User: How does this 68-residue minibinder sit on its target, a FeoA domain protein from Coriobacteriales?

Starting design: MIAETKNAKELKKVLDRAYKEALPKFKKLVKRFKKMALKTQKEEGGKLLVEVDFDSDGGFVLMVKPLN

Target: MPATGAQLPLAMAHEGQAVRVARVSGNTEMRRHLENLGFVEGAEVNVVSQSSSSGTIVKVKGAQLGVDHATCMHVFVC

The two are predicted to dock like this:
Amino acid sequence: MPATGAQLPLAMAHEGQAVRVARVSGNTEMRRHLENLGFVEGAEVNVVSQSSSSGTIVKVKGAQLGVDHATCMHVFVC
Amino acid sequence: MIAETKNAKELKKVLDRAYKEALPKFKKLVKRFKKMALKTQKEEGGKLLVEVDFDSDGGFVLMVKPLN
């Protein structure tokens, strides 16, 4: 059940879904890293392949990224 | 994973376990990512920037981006 106004971790987005970055979490270095990869507020992220066991493959700003599951928990989308 | 260790043998065991737990996940992601990245290389025909990055929390990121 979706929560009202909910943001969900990128790790929980469905394969084939287009989402937008709401925010990133973690310490300063983690947040800066994610933002440098293209995970900035408002950025469109297309979920190409989703696996809870090995992570998420996305397209963002012309790059293809494979991101492990734990790191995907630090990117929040809506 | 957080563990307390009291000697080198226990430290090695903890690190070996951490490696064994992380390595399969990394291998699976690389395998999935490689299939898509190879398709991109074939379609683009040009140079690709490839980045493999590990962070301090034990996470990892693979990136492929066209260069032109």

Model: The binder's third strand pairs with a target strand, with backbone hydrogen bonds from binder F60, L62 and V64 to target D68, G66 and Q64. Its second helix lies across the target sheet around I57, while its second strand reaches the target helix bearing M30 and H33. These structures and all effects on binding come from computer prediction, not laboratory measurement.

User: Each trial modifies the parent sequence, the best design so far. Binder V64 pairs with target Q64. What does V to L at position 64 do?

Model: It ranks about the same and is not kept. Leucine preserves the backbone bond and also rests against target Q64, without evident benefit.

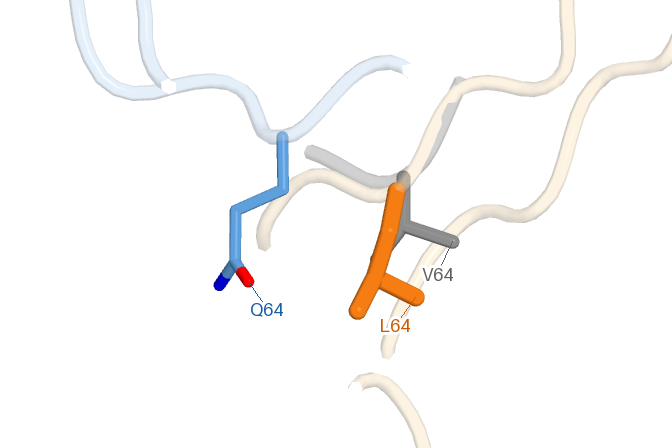
V to L at binder position 64 beside target Q64, with the old side chain gray, the new one orange and target residues blue. These views use one predicted model apiece and draw its polar contacts as dashes; the discussion ignores those that don't recur across predictions.

User: Binder F60 lies against target D68 and bonds to it through the backbone. What about F to M at position 60?

Model: The design is predicted to bind far more tightly, so M60 enters the parent sequence. The backbone bonds remain, and binder F26 and L29 now touch target D68 in place of the ring. Flexible methionine may let the helix settle closer.

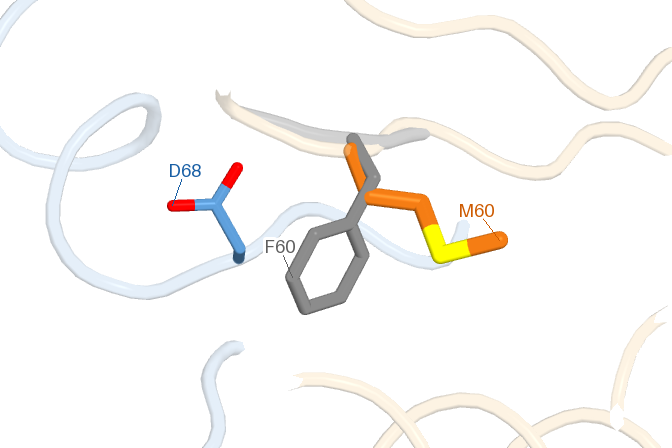
F to M at binder position 60, beside target D68.

User: On the binder's second helix, K28 touches target S54. And K to E at position 28?

Model: Computed binding holds steady, and K28 stays. Glutamate touches the same serine, suggesting that charge matters little here.

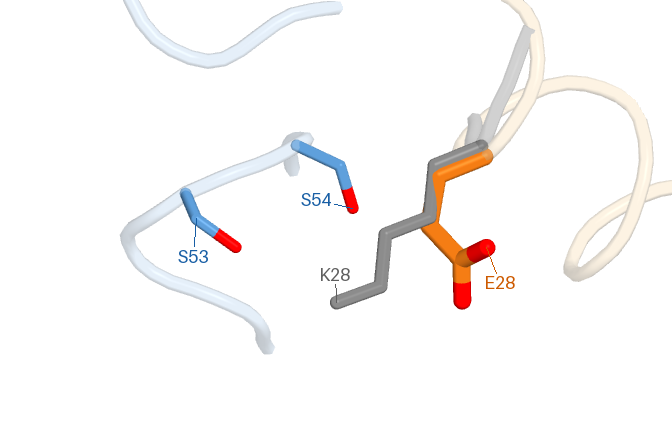
K to E at binder position 28, near target S53 and S54.

User: Binder V61, on the pairing strand, contacts target L37 and V67. How does V to H at position 61 fare?

Model: It ranks level with the parent sequence, which keeps valine. Histidine retains those contacts and adds target H33, but binder D55 loses target M30 and T71, possibly offsetting the gain.

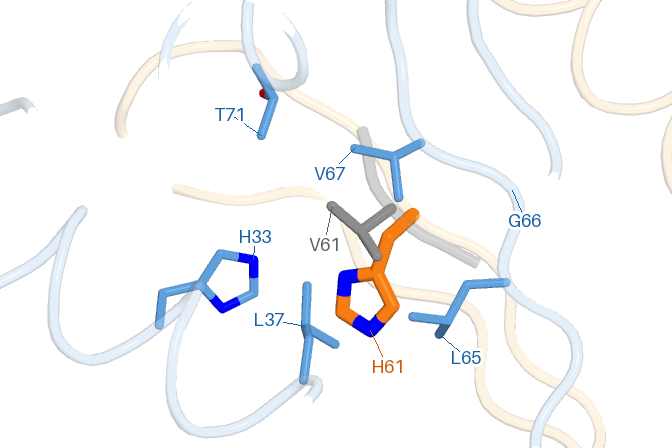
V to H at binder position 61, among target H33, L37 and V67.

User: From the helix, binder R32 hydrogen-bonds to target S49, S54 and the backbone of G55. What follows from R to N at position 32?

Model: Predicted binding is far weaker, so R32 stays. The variant cannot be placed reliably on the target, leaving no trustworthy contacts to explain the drop.

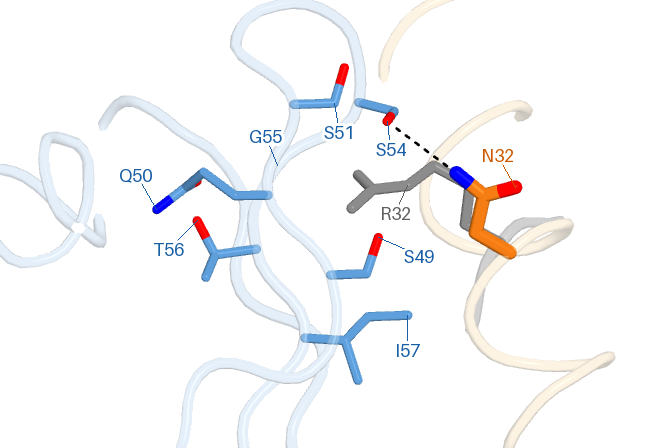
R to N at binder position 32, with target S49, S54 and G55.

User: Binder V64 still pairs with target Q64. What does V to L at position 64 do alongside M60?

Model: Again the ranking hardly moves, and valine remains. The backbone bond persists, as expected for an interaction that needs no particular side chain.

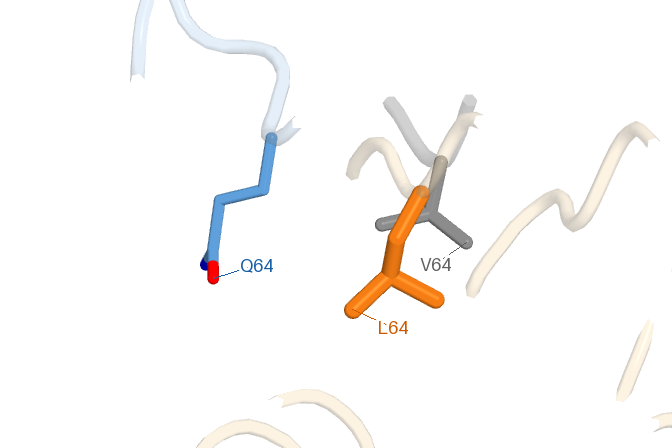
V to L at binder position 64, next to target Q64.

User: Binder A37, in the second helix, only grazes target Q64. What about A to S at position 37?

Model: The substitution is expected to make little difference and is left out. A hydrogen bond to target Q64 appears, but it comes from the serine's backbone, so the added hydroxyl seems to offer little.

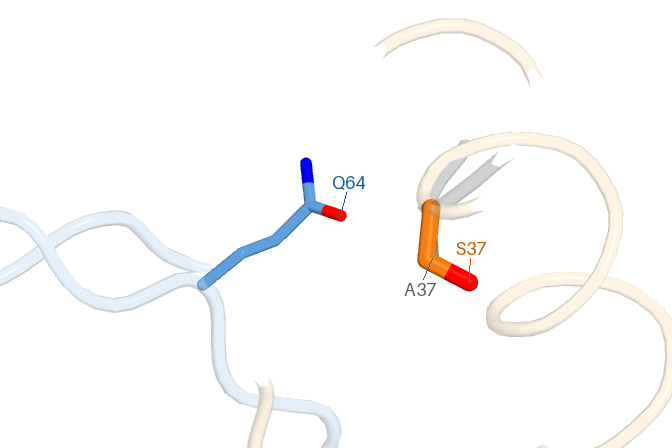
A to S at binder position 37, near target Q64.

User: Binder L62 pairs with target G66 midway along the strand. And L to S at position 62?

Model: Computed binding is essentially unchanged, and leucine stays. Serine makes the same backbone bond, which is probably this position's main contribution.

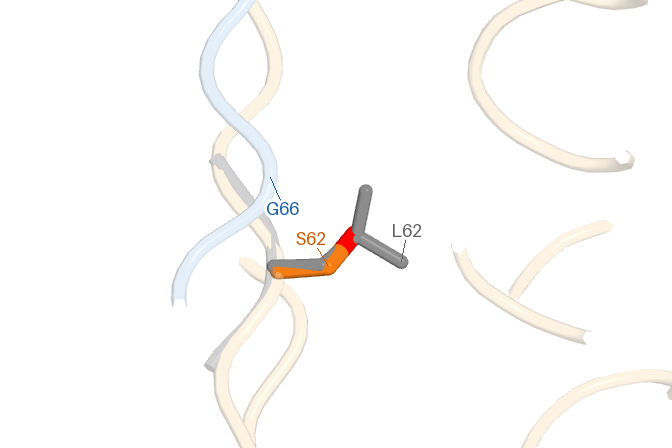
L to S at binder position 62, opposite target G66.

User: Binder F26, on the helix, rests against target D68. What happens with F to R at position 26?

Model: It ranks far worse and is discarded. Arginine keeps the contact and even forms a salt bridge with target D68, while binder D55 loses its hydrogen bond to target T71. The charge pair may not repay the loss of aromatic packing, though the contacts alone do not explain so large a fall.

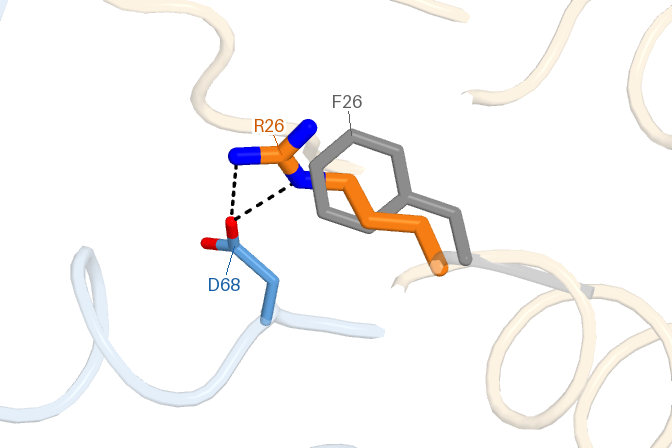
F to R at binder position 26, beside target D68.

User: Binder M60 bonds to target D68 through its backbone. How does M to T at position 60 compare?

Model: Computed binding goes down, so methionine stays. Threonine keeps the backbone bonds, but binder D55 loses target M30 and T71. A flexible, unbranched chain may fit here better than either branched threonine or bulky phenylalanine.

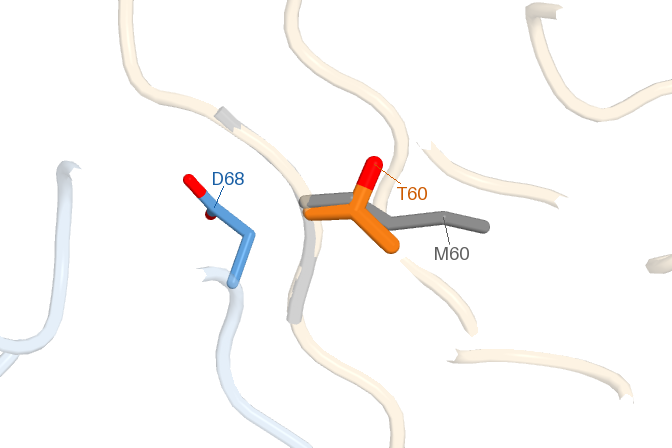
M to T at binder position 60, with target D68.

User: Given binder R32's hydrogen bonds to target S49, S54 and G55, what does R to F at position 32 do?

Model: It is expected to hurt and is not adopted. The ring lies against target S49 and I57 without those hydrogen bonds, and may be a poor match for this serine-rich patch.

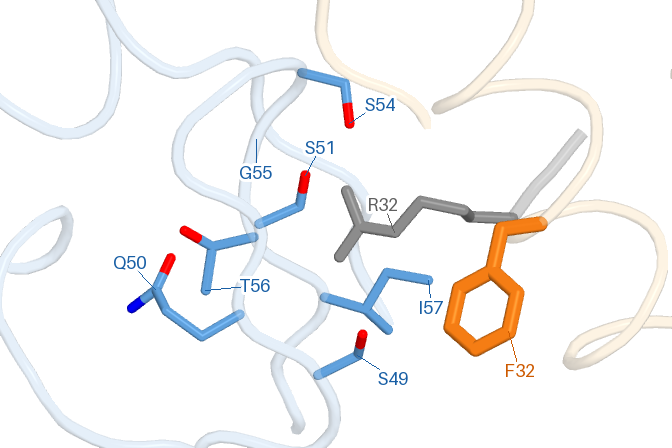
R to F at binder position 32, near target S49, S54 and I57.

User: Farther along the helix, binder M36 touches target I57. What about M to K at position 36?

Model: The two rank similarly, and M36 remains. Lysine contacts target V48 and I57, its long carbon chain presumably standing in for methionine.

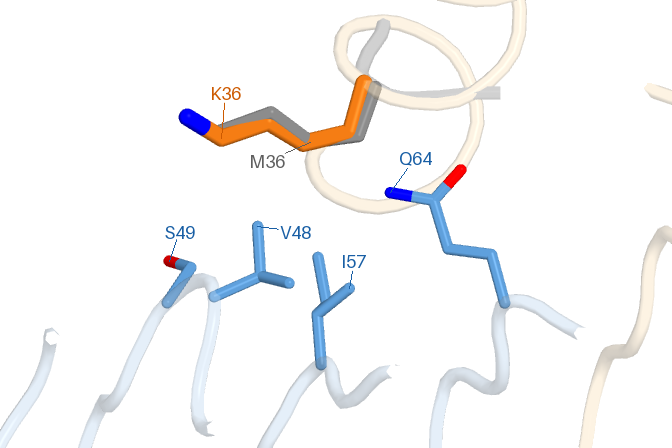
M to K at binder position 36, by target V48 and I57.

User: Binder L29 reaches from the helix to target G66, V67 and D68. And L to Y at position 29?

Model: The design is predicted to bind much more weakly, so leucine is retained. No dependable binding arrangement emerges. Tyrosine may be too large for the space between the binder helix and the target strand.

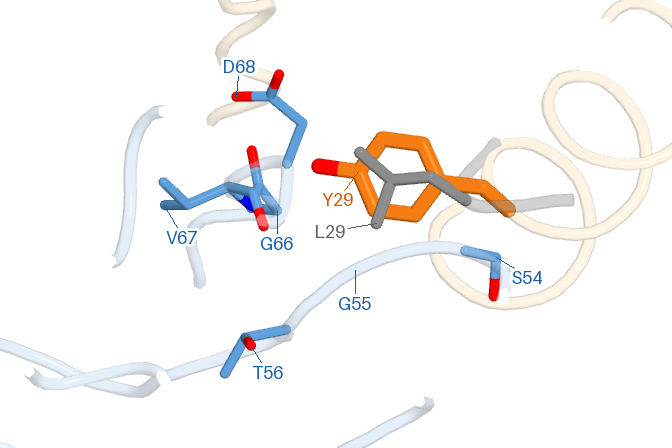
L to Y at binder position 29, with target G66, V67 and D68.

User: On the second strand, binder D53 touches target H33. How does D to F at position 53 fare?

Model: Computed binding goes up, and F53 joins the parent sequence. The ring spreads over target E29, M30 and H33, while binder E51 and D55 gain hydrogen bonds to target H33 and N27, respectively. Covering this helix face and removing a negative charge near target E29 could both contribute.

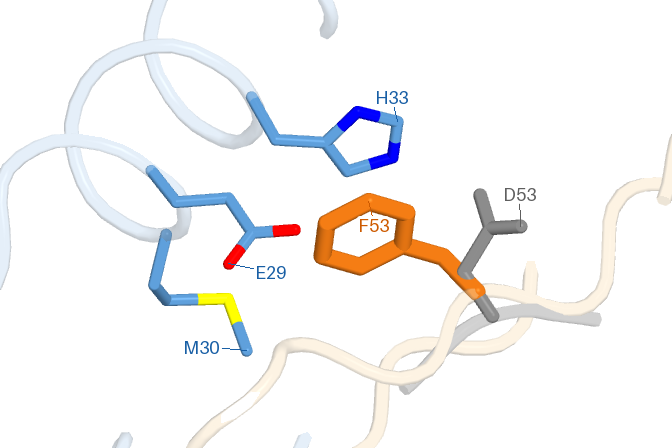
D to F at binder position 53, against target E29, M30 and H33.

User: With binder F53 spanning target E29, M30 and H33, what does F to L at position 53 do?

Model: It ranks worse, and phenylalanine stays. Leucine reaches only target H33, and the new hydrogen bonds from binder E51 and D55 disappear. Hydrophobicity alone seems insufficient without the ring's breadth.

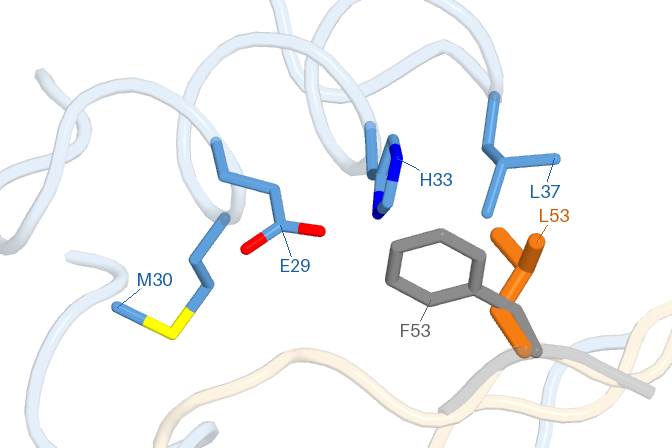
F to L at binder position 53, facing target E29, M30 and H33.

User: Binder R32 still bonds to target S49, S54 and G55. What about R to S at position 32?

Model: Predicted binding is about the same, and arginine is kept. Serine only brushes target I57, while binder L29 gains a backbone hydrogen bond to target S54. Arginine's bonds thus appear dispensable here, perhaps because a small residue lets its neighbours compensate. The asparagine and phenylalanine trials precede binder F53, so the background may also matter.

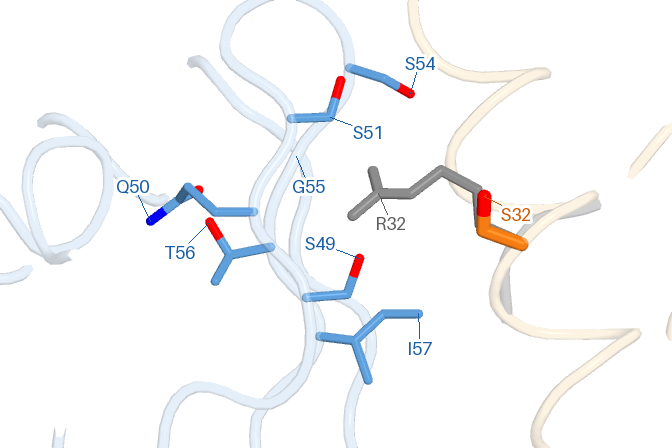
R to S at binder position 32, with target S49, S54 and I57.

User: Binder V61 now contacts target M30 and V67. And V to I at position 61?

Model: The ranking is effectively tied, leaving valine in place. Isoleucine meets target M30, L34 and L37, apparently trading one set of hydrophobic contacts for a comparable one.

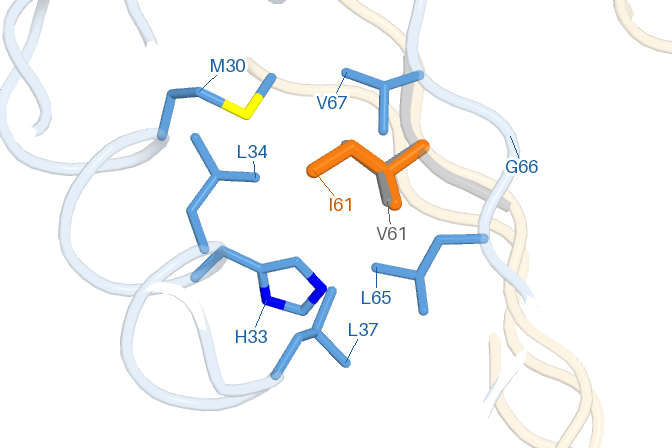
V to I at binder position 61, among target M30, L34 and L37.

User: On the same strand, binder M63 lies against target L37, A63 and L65. What does M to Y at position 63 do?

Model: It is expected to help, and Y63 is carried forward. Tyrosine touches the same target residues, so new partners do not explain the gain. Its ring may cover this hydrophobic patch more fully.

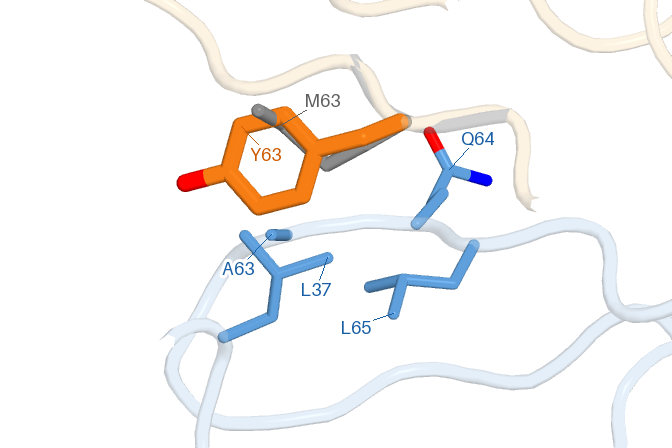
M to Y at binder position 63, by target L37, A63 and L65.

User: In this parent sequence, binder V61 touches target M30 and L34. What about V to A at position 61?

Model: Computed binding drops sharply, so valine stays. Alanine reaches only target M30, and binder L29 and E51 also lose contacts. Since histidine and isoleucine are tolerated, this site probably needs at least valine's bulk.

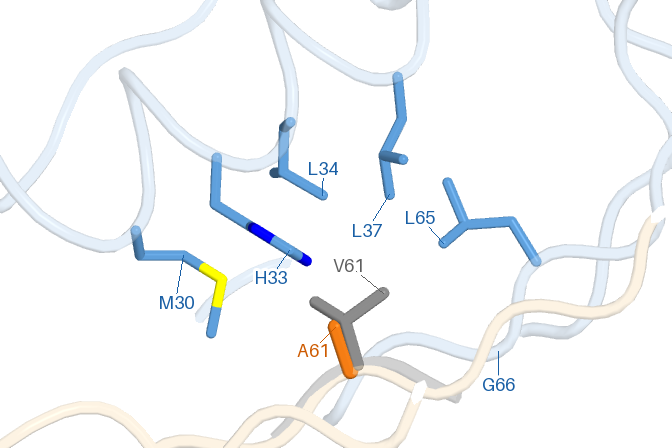
V to A at binder position 61, near target M30, L34 and L37.

User: Which design ranks best overall?

Model: It combines F to M at position 60, D to F at position 53 and M to Y at position 63. It is predicted to bind far more tightly than the start, with a confidently modelled interface.

Final design: MIAETKNAKELKKVLDRAYKEALPKFKKLVKRFKKMALKTQKEEGGKLLVEVFFDSDGGMVLYVKPLN

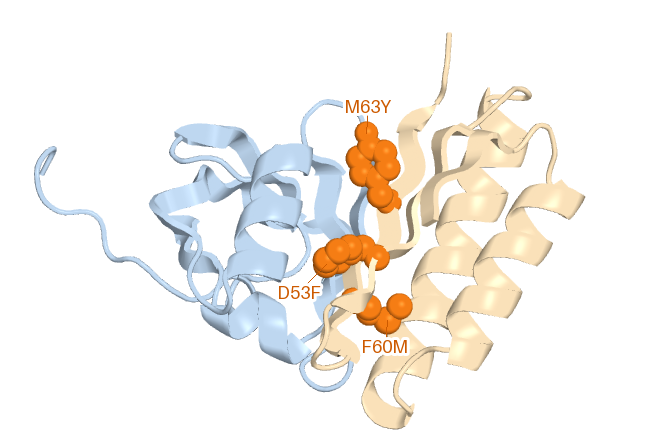
The final complex, with the target pale blue, the binder pale orange and the side chains that differ from the start as orange spheres.

User: What does this target want from a binder?

Model: The predictions favor a strand that pairs with target Q64, G66 and D68 through the backbone of binder positions 64, 62 and 60. The side chains at 62 and 64 tolerate the substitutions tried, whereas 60 prefers methionine to phenylalanine or threonine. Toward the target helix, the favored binder residues are a broad aromatic at 53, something at least valine-sized at 61 and tyrosine at 63.

On the binder helix, the predictions favor keeping F26 and L29 against the target strand near D68, with more freedom at binder positions 28, 36 and 37. Arginine suits 32, and serine does about as well once F53 is present.

They argue against arginine at 26, tyrosine at 29, asparagine or phenylalanine at 32, aspartate or leucine at 53, and alanine at 61. Side-chain fit appears to be a better guide here than an added hydrogen bond or salt bridge.